Binder design against signal peptidase I from Paenibacillaceae

The target was signal peptidase I from Paenibacillaceae, possibly a single domain of it, with this sequence: MKQKNDAPLFIFVEQIIHKKGWIEIPAHGSSMYPLIREGNICRFHQVQHKKIRKGDVILFHSSSGELIAHRLHTFVQQQDKELYLCKGDSNLGMDEPISFKQILGVLYSIRKTRKDILMTDLRIALWSKAMVTLPFLSRGVNRYLSRKKAQATRGTAI

The starting minibinder had this sequence: MRRRRRRRSRDEETNEVKKEMLKEALANKGSKSDIKLALSAYAGVLFGSGLSEEEKERRKKAFAEFFDEEDIEILTRVVKVKV

All structures and outcomes here were computed, and none was confirmed by experiment.

The first mutant carried S40Y, and computed binding went down. In the starting design, which served as the template, Ser40 of the binder's second helix lay against target Asn5 and hydrogen-bonded to its backbone. Tyrosine gave up that bond and rested on target Lys2 and Leu9, while binder Leu39 lost touch with target Phe12. A small polar side chain probably suited this spot because it could approach the target's main chain closely.

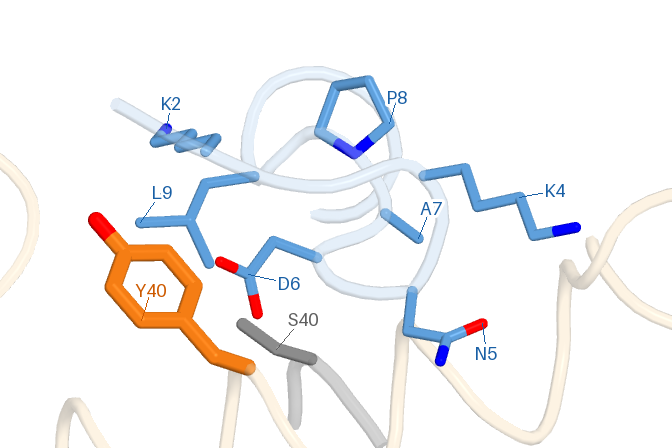
S40Y near target Lys2, Asn5 and Leu9, with the old side chain in gray, the new one in orange and the target's residues in blue. These views use one predicted model apiece and draw its polar contacts as dashes; only those that persist from model to model count as bonds in the text.

L39A, one position earlier in the same helix, left computed binding about where it was. Leucine had touched target Leu9 and Phe12, whereas alanine reached only Phe12. Binder Leu22, Tyr42 and Ala43 gained contact with Phe12, while binder Phe67 left it and the salt bridge from binder Glu69 to target Lys20 disappeared. These gains and losses may have cancelled out, and the template kept its leucine.

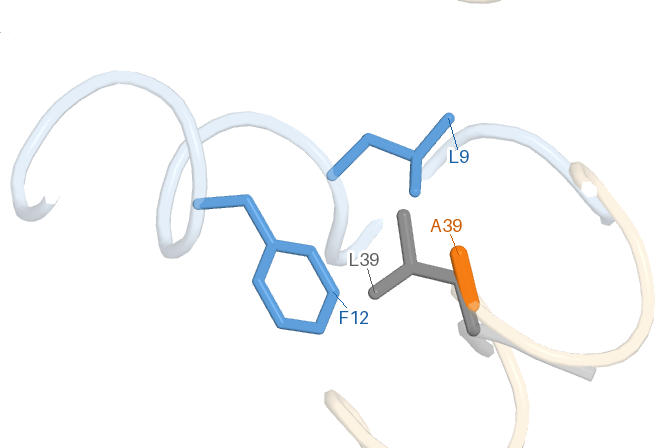
L39A with target Leu9 and Phe12.

With I72L, in the fourth helix, computed binding fell. Isoleucine had rested on target Ile16, and leucine kept that contact while also reaching target Lys19. Around target Phe12, binder Tyr42, Ala43 and Leu46 came into contact and binder Phe67 and Leu75 dropped out. Binder Glu69 also lost its salt bridge to target Lys20. Since the two side chains differ mainly in where they branch, isoleucine's shape may have seated the helix better.

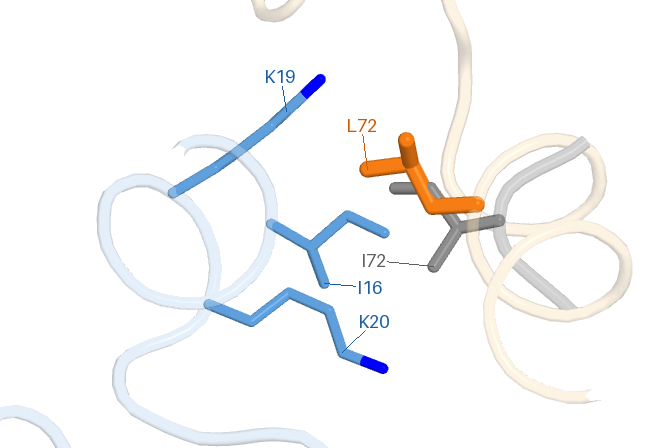
I72L with target Ile16, Lys19 and Lys20.

Computed binding dropped steeply for L39K. The mutant could not be placed on the target with confidence, so nothing reliable could be said about the lysine's contacts. The leucine it replaced had faced target Leu9 and Phe12, neither of which can offset a charge. Given that alanine had been tolerated, the likely problem was bringing a charged group into that oily patch.

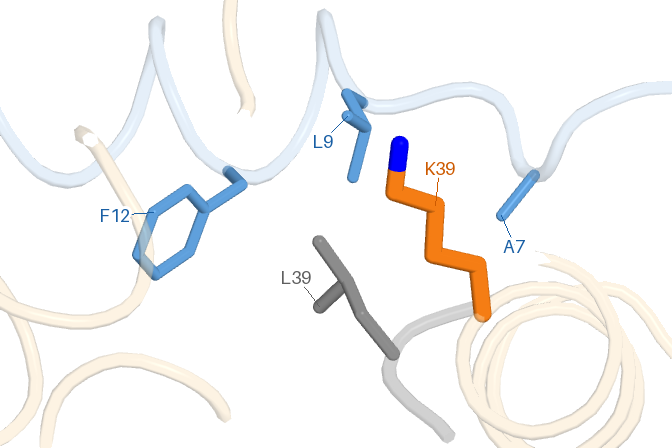
L39K with target Ala7, Leu9 and Phe12.

The substitution F63V, in the third helix, lowered computed binding. The phenylalanine ring had spanned target Ile11 and Phe12, but the shorter valine touched only Phe12. A new contact between binder Leu75 and target Ile16 did not make up the difference. The position seemed to need enough nonpolar bulk to cover more of the target's helix.

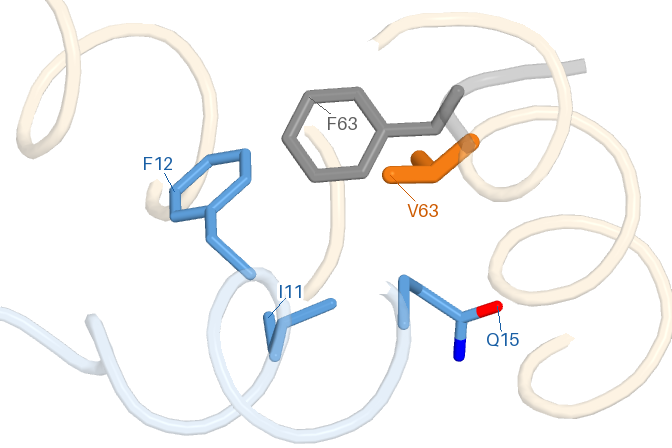
F63V with target Ile11, Phe12 and Gln15.

Reversing a charge in the same helix with K61E made no appreciable difference to computed binding. Both the lysine and the glutamate only grazed target Gln15, which suggested that the position lay too far toward the rim for its charge to matter. The template was left unchanged.

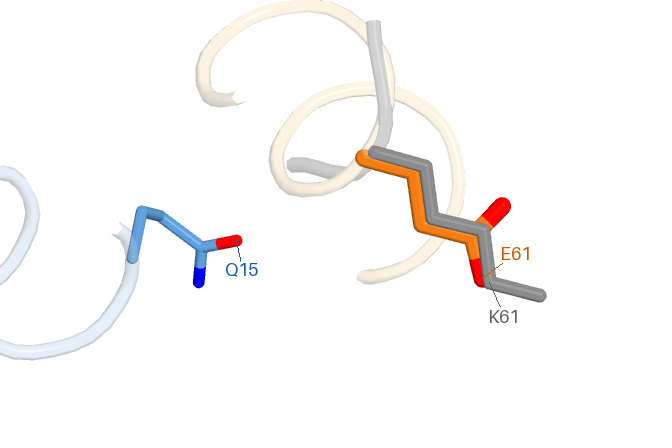
K61E with target Gln15.

A43R, back in the second helix, sent computed binding down. Alanine had sat against target Pro8, and so did arginine, so the contacts alone did not explain the loss. A long, charged side chain may have been a poorer match for the proline ring than a compact methyl group.

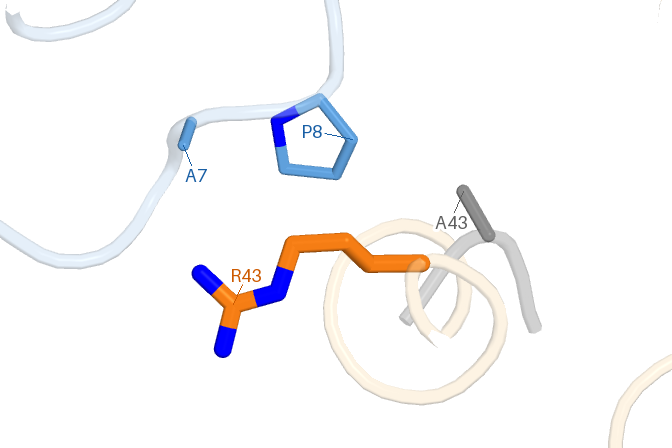
A43R with target Ala7 and Pro8.

The L39F mutant showed a decline in computed binding. Phenylalanine retained leucine's contacts with target Leu9 and Phe12 and added target Pro8, so touching more of the target was not enough. Taken with the alanine and lysine mutants, this suggested a site suited to a small or medium aliphatic side chain, where a rigid ring was awkward to fit.

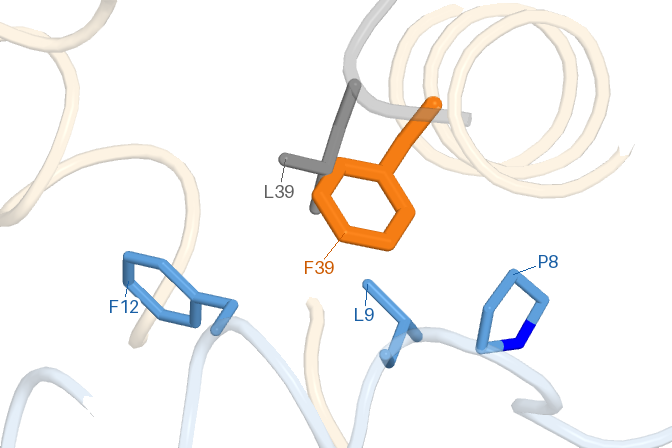
L39F with target Pro8, Leu9 and Phe12.

K80G, in the binder's C-terminal tail, made computed binding go up. Lysine had leaned on target His28, while glycine only brushed target Ile25, Pro26, His28 and Leu67. Next door, binder Val81 gained a contact with target Leu67. Glycine permits backbone angles that other residues disfavor, which may have let the tail settle more closely along the target's strands. This mutant became the template.

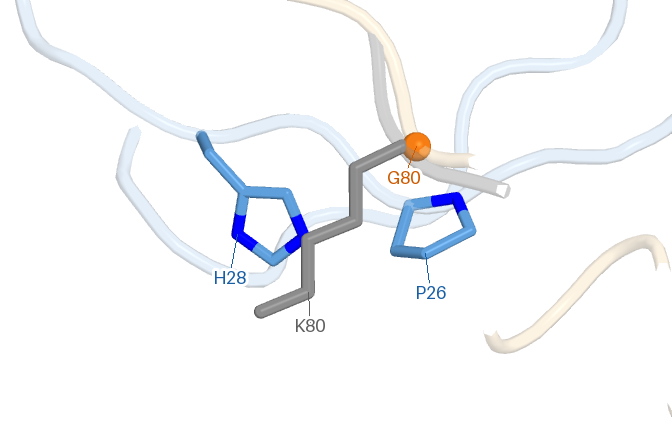
K80G with target Pro26 and His28.

On the new template, K60I cut computed binding sharply. Lys60, in the third helix, had lain against target Ile11 and Gln15 and formed a salt bridge with target Glu14. Isoleucine still touched Ile11 and Gln15 but could not pair with the glutamate, and binder Lys36 also came away from target Leu9. Lysine probably suited this partly polar edge by combining a flexible hydrocarbon stem with a charged tip.

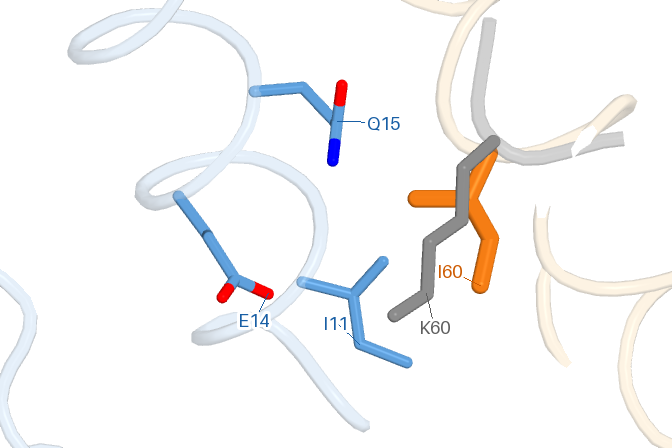
K60I with target Ile11, Glu14 and Gln15.

A large fall in computed binding followed L75Y, in the fourth helix. Leucine had been in contact with target Phe12, but the tyrosine mutant yielded no trustworthy model of the complex. Its contacts were therefore unknown, although a broad ring with a polar hydroxyl could plausibly have upset a snug, nonpolar fit.

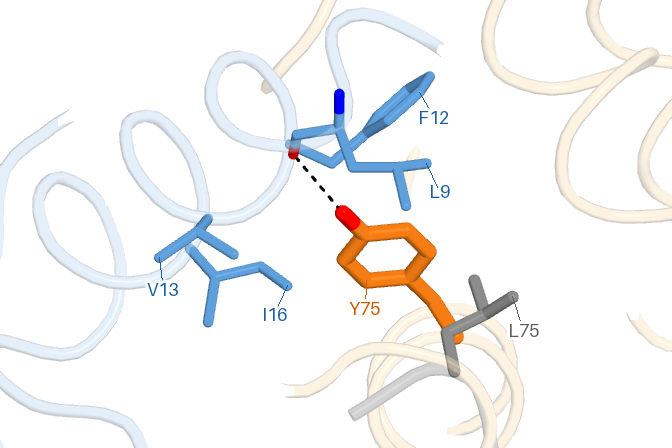
L75Y with target Leu9, Phe12, Val13 and Ile16.

Computed binding went down with A43G. Removing alanine's methyl group left the binder scarcely in contact with target Pro8, and glycine also tends to destabilize helices. As arginine had lost ground here too, the position appeared to prefer a small, nonpolar residue that supports a helix.

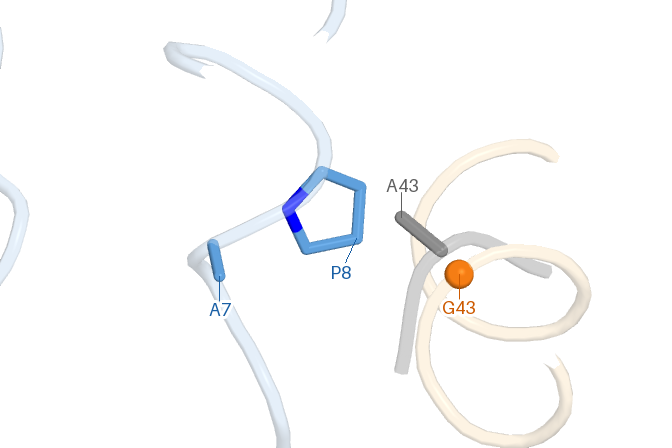
A43G with target Ala7 and Pro8.

For L75S, computed binding was far below the template's. The binder's placement was again uncertain, leaving no dependable contacts to compare with leucine's hold on target Phe12. Serine is small and polar, so excess bulk could not be the sole reason that substitutions at this position fared poorly.

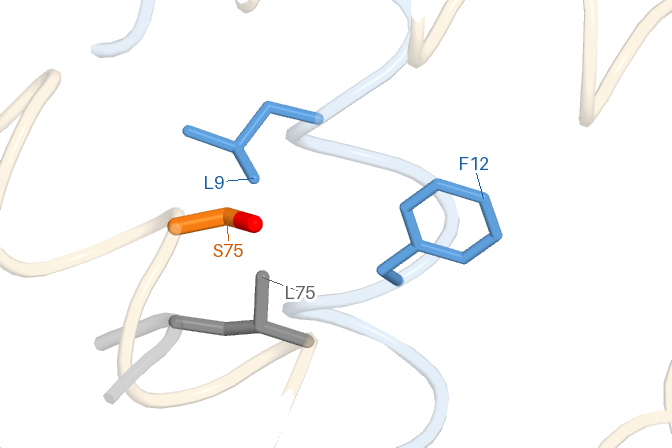
L75S with target Leu9 and Phe12.

The L75R substitution brought computed binding down by a wide margin, and this complex could not be modelled reliably either. Arginine would have introduced a charge where leucine met target Phe12. Aromatic, small polar and charged replacements had all lost heavily, pointing to a need for a medium-sized aliphatic side chain, either to cover Phe12 or to keep the binder's own helices together.

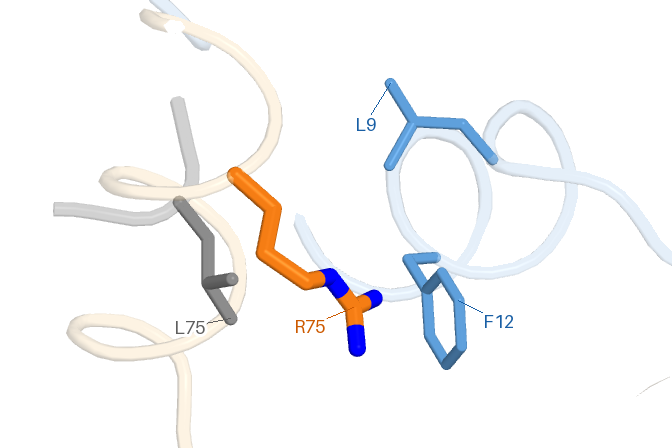
L75R with target Leu9 and Phe12.

With K82R, in the tail, computed binding went up substantially. Lysine had formed a salt bridge with target Glu66, and its backbone had hydrogen-bonded to the backbones of target Leu67 and Ala69. Arginine preserved these interactions and also lay against Glu66, probably because its flat guanidinium group offers a broader surface.

The helical part of the interface shifted as well. Binder Ser40 gained hydrogen bonds to the backbone of target Ala7, and binder Ala43 moved from target Pro8 to Ile11. Binder Lys60 lost its salt bridge with target Glu14, and binder Ala64 lost a contact with target Gln15. The gain could therefore not be assigned to the Glu66 contact alone. This mutant was adopted as the template.

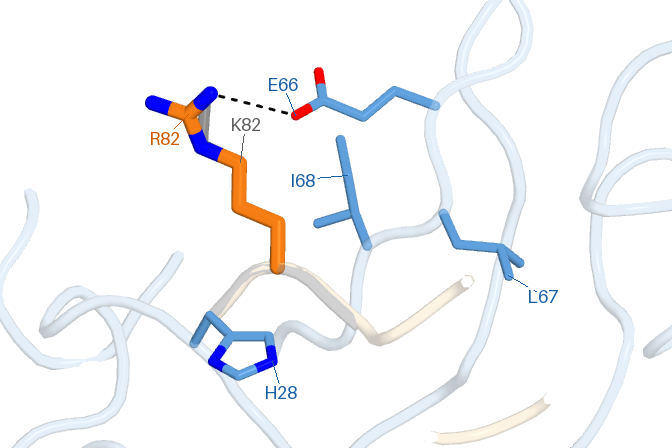
K82R with target His28, Glu66, Leu67 and Ile68.

The best design combined K80G and K82R. It had a confidently modelled interface and much stronger predicted binding than the starting design, and its sequence was: MRRRRRRRSRDEETNEVKKEMLKEALANKGSKSDIKLALSAYAGVLFGSGLSEEEKERRKKAFAEFFDEEDIEILTRVVGVRV

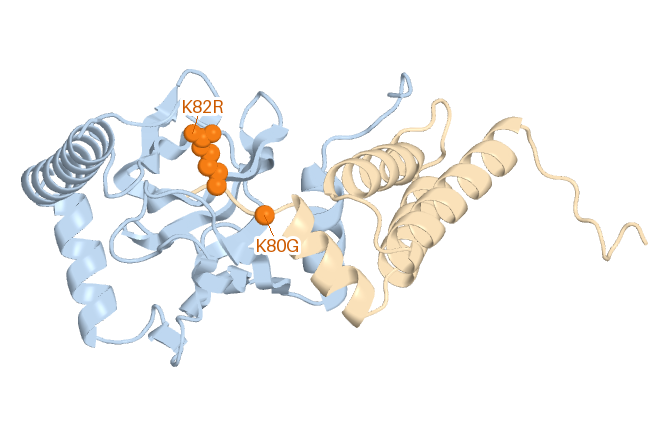
The whole final complex, with the target in pale blue, the binder in pale orange and the side chains changed by K80G and K82R as orange spheres.

The predictions favored a binder that held the target in two places. One was the target's strand region, engaged by the binder's tail, where both gains arose. Glycine was preferred to lysine at binder position 80, and arginine to lysine at 82, facing target Glu66. Binder Val81 lay among target Ile25, Ala27, Leu59, Leu67, Ile68 and Ala69, binder Val83 touched target Met32 and Ile36, and both made backbone hydrogen bonds. Neither valine was varied, so their importance was inferred from the models alone.

The other was the target's N-terminal helix, centered on Phe12. Here the predictions favored nonpolar binder side chains of the proper size: leucine at 75, phenylalanine at 63, isoleucine at 72, alanine at 43, and leucine or alanine at 39. At the edges they preferred serine at 40, close to the target's backbone, and lysine at 60, although its salt bridge was absent from the final model. Position 61 accepted either charge. The changes they disfavored most were a charge at 39, a polar or charged replacement for Leu75, and isoleucine at 60. They also argued against aromatic rings at 39 and 40, and against arginine or glycine at 43.